# Fitting a minibinder to phosphoglycolate phosphatase

The target was phosphoglycolate phosphatase from Alteromonadaceae, possibly one domain of it: MNLDGVKGVIFDLDGTLVESSLDFTIMRKTIGCPLDEDILTFVDAIDCERKKADAHNTILQHELDDARNAKWLSIGQKMVEKAQEHNLPMAIVTRNCREATAIKLANNNIPIDYVLTREDAPAKPDPTALLMVAKEWQLQPADCLYVGDFIYDQQAAENAGMQWLMV

The starting design was a 72-residue minibinder: MIKFVLKLAKYALKTGDVKLFFKAKKVFNKLINEAQKNGINKKLIQRYISKYQKYRSKFYKKYKEEIIEYLQ

Computed backbone of the complex, before any changes:
């Protein structure tokens, strides 16, 4: 990880700092989400409030089950350590819910306090969460590095005008 | 080309080939980004993403120890 020209580092959680074993097949089947739709987008579009709440609860329960067993990735630990050595501010931006995120951070003693979750902003690839972090740090987006493992992460960073690294 | 890379990810899942899986991941991300920039059908792209997400999750669950060793 090259930190030249970087004044703040933002990390994705799943597949970047911690492993992720969410069962998308079972989750989609339970909710009735087709393969050609993003699951969060699909659930937000449900007209019936009871069905929408049930779908959100299904997602929540699967995320909590995943979070209980999620462990640090060694590459994630090394990247966080390097950012600490350079005295850079760090944040997490994730599509996970707040409760699952809290479990993952606590279980692994992840030393990052500034965390934006699904509840805080529109989901990636929307750049809003990343721009909120840059504003809080009083940094230009171009001086921030976003680190993720999936195409949504790269797209969010590009939409925010940030540097990005895919792991 | 995207279907082929998905087949590689599926094969890596079947065989436990961690290096192949991370290679397939890198190429998948590149190809999806290019397809989106070229205006390829959004539903088709999401279908590919959904299949990849399934393989990724199963891979991390099944080969947790091997992934940790590979990424050291």

The binder's second and third helices lay across a site made largely of loops. Target F150, I151, Y152, F24 and L35 offered hydrophobic surface, bordered by acidic E19, D149 and D36 to D38. All structures and outcomes here were computed, and none came from an assay. Each mutant was built on, and compared with, the best design so far, called the baseline.

## 1. N33M+I49S+S50Y

Put simply, N33M+I49S+S50Y was predicted to make the binder stick far less tightly. No reliable binding pose emerged. Binder N33 had rested on target I151, I49 on target F150 and Y152, and S50 had hydrogen-bonded to target R28 and the L35 backbone. Lost hydrophobic cover or crowding by tyrosine could be responsible.

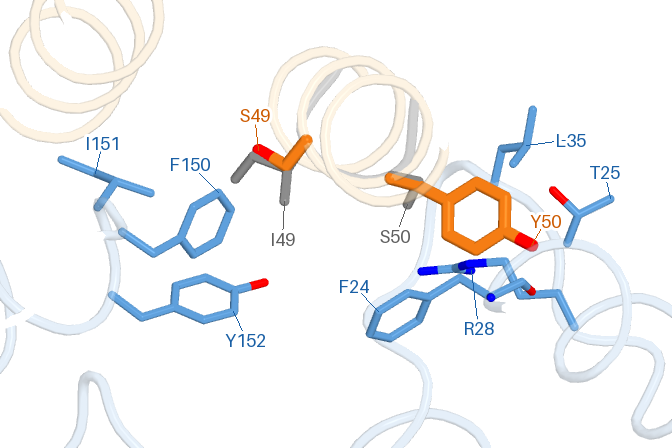
S50Y and I49S overlaid on the earlier pose near target R28, L35, F150 and Y152, with old side chains gray, new ones orange and target residues blue. The close-ups each come from a single predicted structure, whose polar contacts are dashed; the description keeps to bonds found in a majority of the models.

## 2. N29F

Against the baseline, N29F likely lost heavily on predicted binding. Binder N29 had hydrogen-bonded to the backbone of target D149 and I151 and touched F150. Phenylalanine's side chain cannot make such bonds, which may explain why the mutant found no convincing pose.

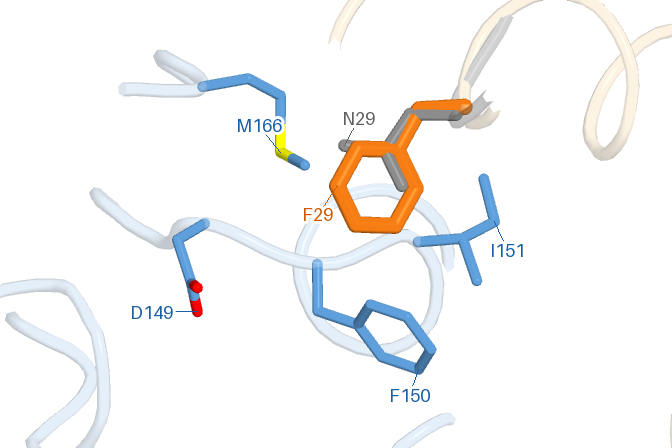
N29F overlaid on the earlier pose beside target D149, F150 and I151.

## 3. Y52D+R56K

Predicted affinity for Y52D+R56K was far lower than the baseline's. Its placement was uncertain. Binder Y52 had leaned on target F150, while R56 bonded to the target D14 backbone and formed a salt bridge with D149. Aspartate adds negative charge near an acidic site, and lysine offers fewer hydrogen bonds than arginine, so either could have hurt.

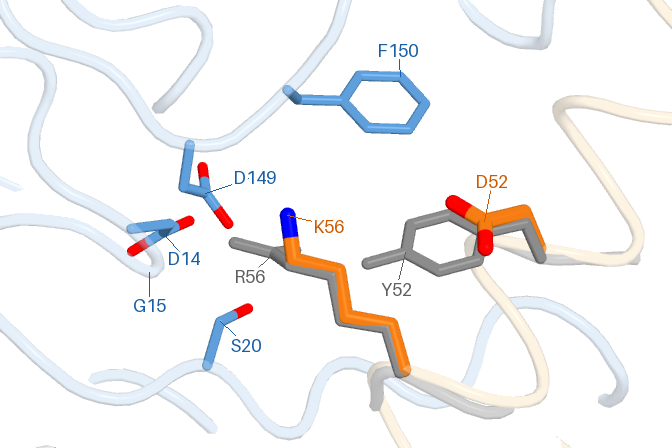
R56K and Y52D overlaid on the earlier pose near target D14, D149 and F150.

## 4. F28L+Q53H+Q72E

The modelled interface after F28L+Q53H+Q72E was much less stable, with no dependable pose. Binder F28 had only grazed target F150, and Q72 had bonded to target K78 through its backbone. Q53 had lain against target F24 and F150, making the stiffer histidine a suspect, though an unproven one.

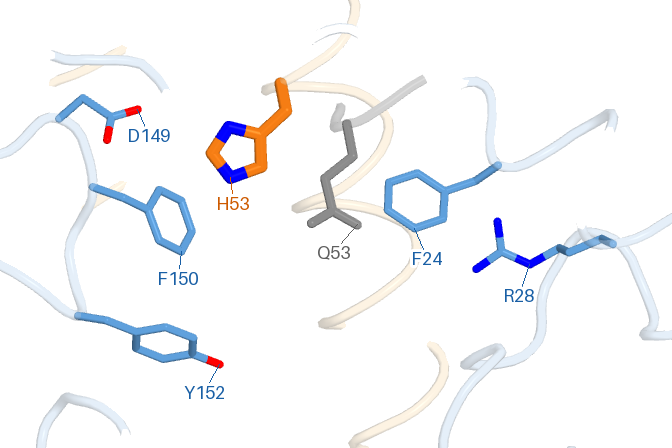
Q53H among target F24, F150 and Y152.

## 5. K37Q

The K37Q mutant was expected to bind about as well as the baseline. Binder K37 had merely brushed target E158, and glutamine made no lasting contact, so this charge seemed dispensable. The starting design remained the baseline.

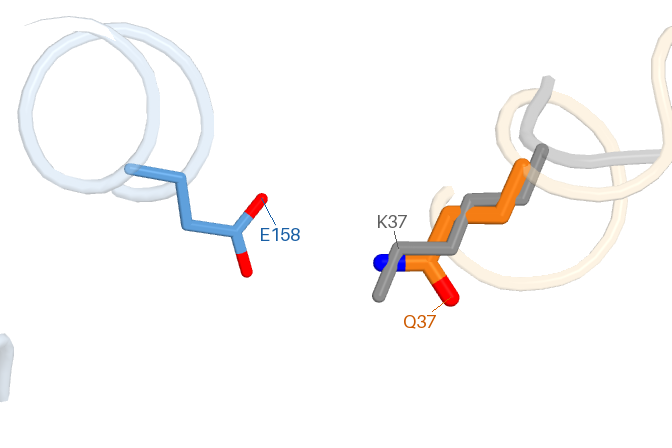
K37Q near target E158.

## 6. R56Q+S57K

Applied to the baseline, R56Q+S57K strongly disfavored predicted binding. The model could not place the mutant confidently. Glutamine gave up the charge that paired binder R56 with target D149. Long lysine may also have fitted poorly where binder S57 touched target S21 and bonded to the L22 backbone.

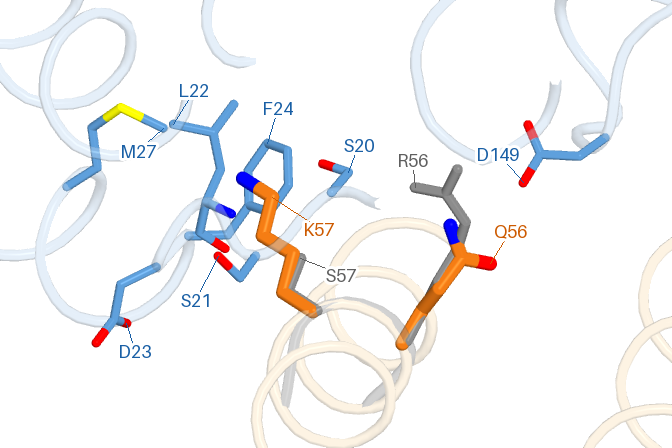
R56Q and S57K overlaid on the earlier pose near target S21, L22 and D149.

## 7. N33L+K43R+S57R

Put simply, N33L+K43R+S57R made the binder stick far less tightly in the prediction. Binder N33, K43 and S57 had touched target I151, D36 and S21, respectively, but now no trustworthy pose remained. A long, positive residue at 57 was again a possible cause, without being isolated.

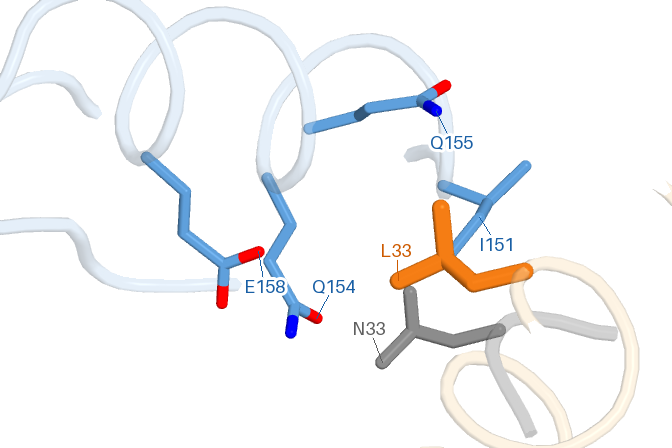
N33L beside target I151, Q154 and Q155.

## 8. I68E

Against the baseline, I68E likely won on predicted binding. Binder I68 had hardly reached target S74, whereas glutamate hydrogen-bonded to both its backbone and its side chain. A carboxylate suits such donors, and the gain apparently outweighed lost contacts of binder N33 with target I151 and binder Y60 with target E19. This became the baseline.

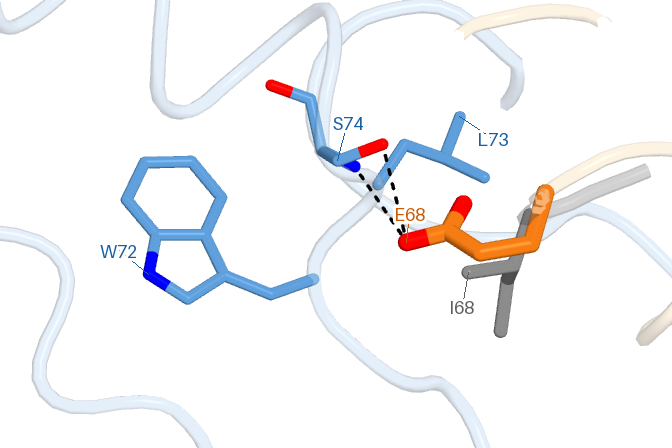
I68E beside target W72, L73 and S74.

## 9. K25E+Q36M+I49L

For K25E+Q36M+I49L, computed affinity fell far below the baseline's. No clear pose survived. Binder K25 had bonded to the target V167 backbone, Q36 to target Q155, and I49 had nestled against target F150, I151 and Y152. Reversing a charge, removing an amide and reshaping a hydrophobic contact could each have contributed.

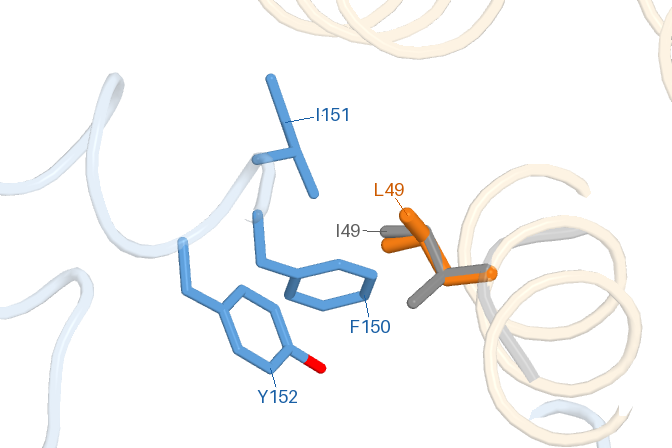
I49L overlaid on the earlier pose against target F150, I151 and Y152.

## 10. K26A+N29Y+L71R

The predicted interface after K26A+N29Y+L71R was plausibly more stable. In the baseline, binder N29 contacted only target I151. Tyrosine spread over target D149, F150, I151 and M166 and hydrogen-bonded to the D149 backbone, while binder R56 gained contact with target F150. Binder position 26 stayed off the interface, and 71 stayed on target I75.

Tyrosine's hydroxyl may explain the contrast with N29F, although the backgrounds differed and Y29 was never tested alone. All three substitutions were kept.

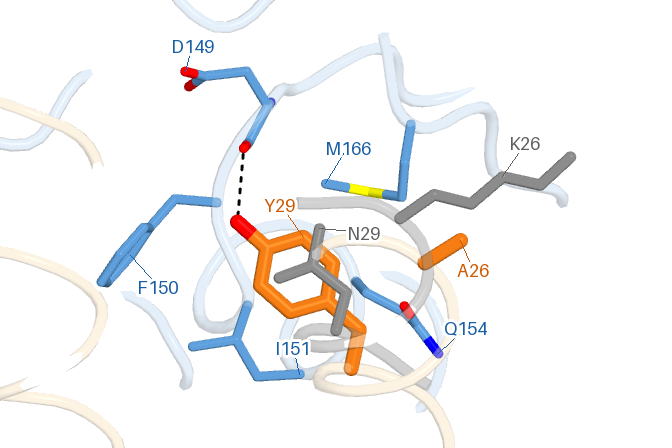
N29Y and K26A with target D149, F150, I151 and M166.

## 11. Y52F

The Y52F mutant was expected to bind more tightly than the baseline. Local contacts did not explain this, since binder F52 touched target F150 less than tyrosine had. The benefit may have come around target D149, which gained a salt bridge from binder K25, contact with R56 and a hydrogen bond from Y60. K25 lost its bond to target V167. Y52F was carried forward.

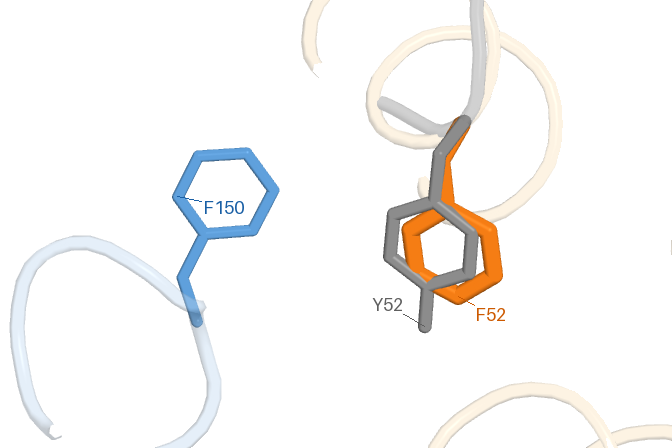
Y52F next to target F150.

## 12. N33S+K54I

Applied to the baseline, N33S+K54I favored binding in the model. Binder N33 had only skimmed target I151, Q154, Q155 and E158, but serine hydrogen-bonded to Q154. Binder K54 had grazed target T25, whereas isoleucine settled on F24, a natural hydrophobic partner. Binder K25 also regained target V167, and binder K61 met target S21. Either substitution might have driven the gain, and both joined the baseline.

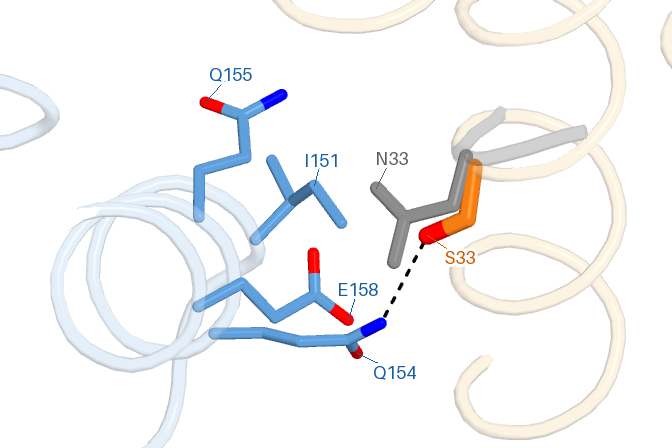
N33S beside target I151, Q154, Q155 and E158.

## 13. S57I

Put simply, S57I was predicted to loosen the binder's grip. Binder S57 had bonded to the target L22 backbone and touched F24. Isoleucine pressed on target S20, S21 and F24 without that bond, and binder I54 lost its contact with F24. The branched side chain may have crowded this loop.

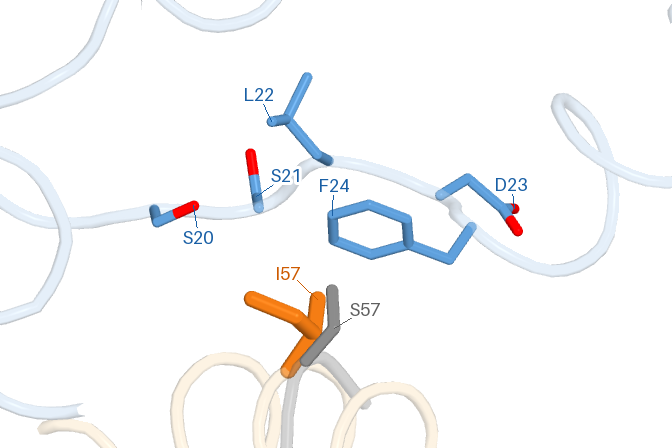
S57I against target S20, S21, L22 and F24.

## 14. Q46W

Against the baseline, Q46W likely lost by a wide margin in predicted binding. Binder Q46 had run along target D36, E37 and D38 and hydrogen-bonded to Y152. Tryptophan yielded no credible pose, probably being too bulky and hydrophobic for that acidic loop.

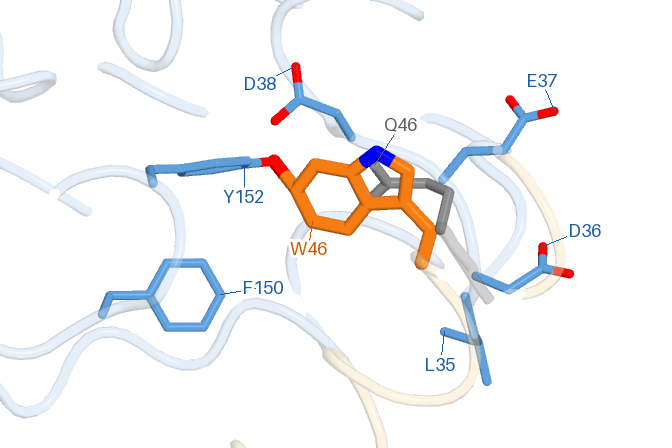
Q46W near target D36, E37, D38 and Y152.

## 15. K25Q

Predicted affinity for K25Q was lower than the baseline's. Binder K25 had formed a salt bridge with target D149 and bonded to the D149 and V167 backbones. Glutamine kept only the V167 bond. Binder R56 gained a bond to the target D149 backbone, but Y60 let go of D149 and S57 lost its bond to target L22. Lysine's charge seemed to help hold this arrangement together.

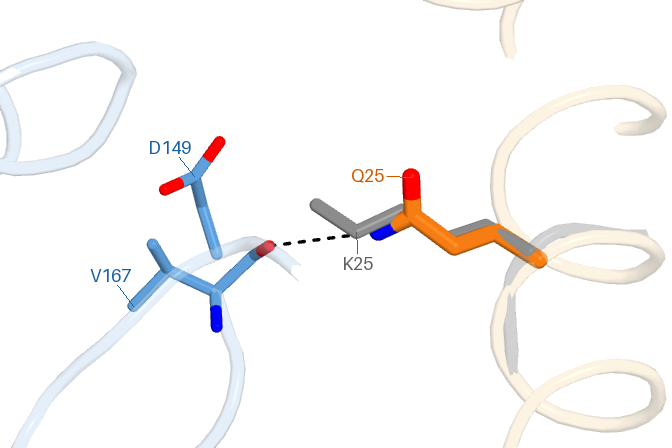
K25Q with target D149 and V167.

## 16. S57G+I67V

After S57G+I67V, the modelled interface was plausibly as stable as before. Glycine gave up binder S57's bond to target L22 and its contact with F24, while binder position 67 remained off the interface. Binder R71 gained contacts with target G15, D149 and V167, perhaps compensating. The L22 bond therefore looked replaceable, and the baseline stood.

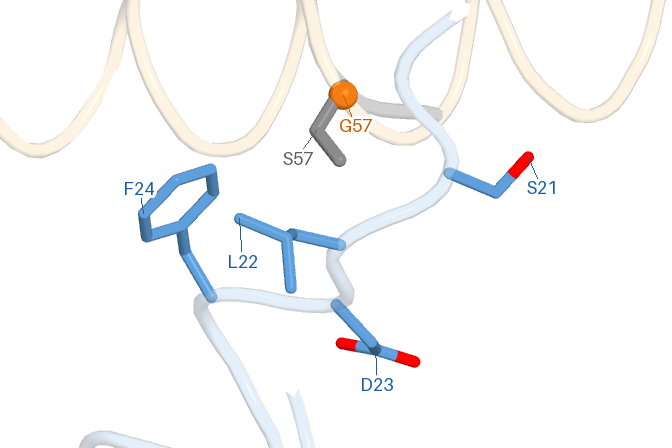
S57G beside target S21, L22 and F24.

## 17. S57N

The S57N mutant was expected to match the baseline in binding. Asparagine kept binder S57's bond to the target L22 backbone and its contact with F24, and added a hydrogen bond to target S20. A compact polar residue appeared to fit, but the extra bond brought no clear gain, so serine stayed.

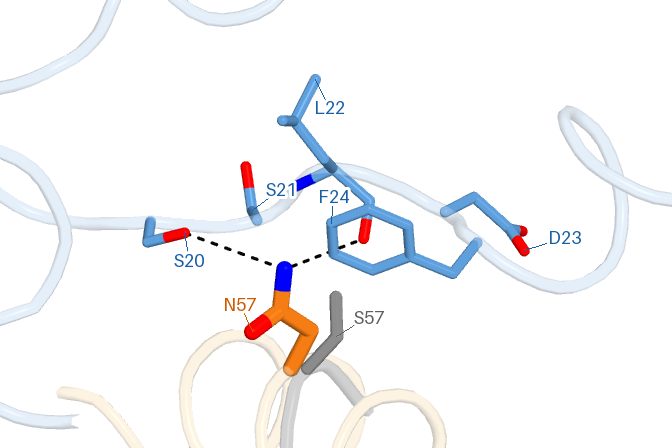
S57N with target S20, L22 and F24.

## 18. Y29K+Q53S

Applied to the baseline, Y29K+Q53S strongly disfavored computed binding. Binder K29 touched target I151 and M166 but lost tyrosine's hold on D149 and F150. Binder S53 kept target F150 but, unlike glutamine, missed F24. Binder F52 gained contact with target F150, yet K25's salt bridge and Y60's contacts with target D149 disappeared. Both substitutions thinned the central contacts, so neither could be blamed alone.

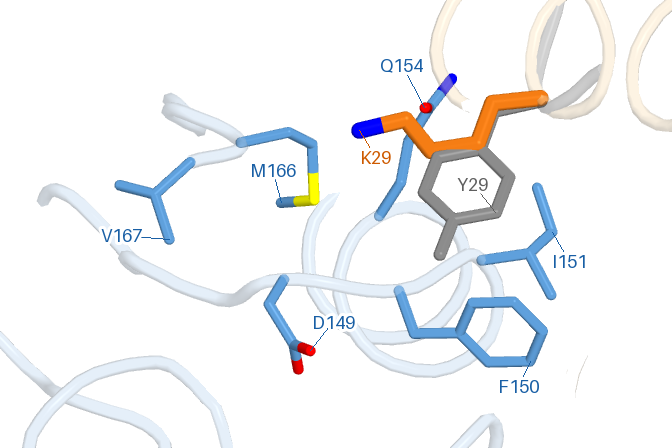
Y29K near target D149, F150, I151 and M166.

## What this target wants

The best design was mutant 12, carrying K26A+N29Y+N33S+Y52F+K54I+I68E+L71R. It had a confidently modelled interface and was predicted to bind far better than the start.

Its sequence was: MIKFVLKLAKYALKTGDVKLFFKAKAVFYKLISEAQKNGINKKLIQRYISKFQIYRSKFYKKYKEEIEEYRQ

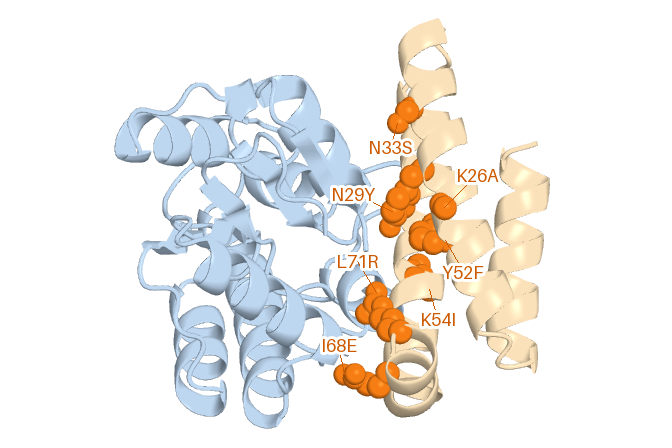
The final complex, with the target pale blue, the binder pale orange and side chains differing from the start as orange spheres.

The predictions favored surrounding target D149 with positive charges and hydrogen-bond donors, supplied by binder K25, R56, Y60 and Y29. Next door, the target's hydrophobic patch of F24, F150, I151 and Y152 was covered by binder Y29, I32, I49, Q53 and I54, with phenylalanine preferred to tyrosine at binder 52.

Around the edges, they favored well-placed polar side chains: binder E68 for target S74 and Q46 for target Y152. Binder S33 and S50 also made hydrogen bonds, though neither was tested alone. Binder 57 tolerated small or compact polar residues.

The clearest things to avoid were neutralizing binder K25 and placing phenylalanine at 29, tryptophan at 46 or isoleucine at 57. Replacing binder R56 or putting long, positive residues at 57 also looked risky, although that evidence came only from combined substitutions.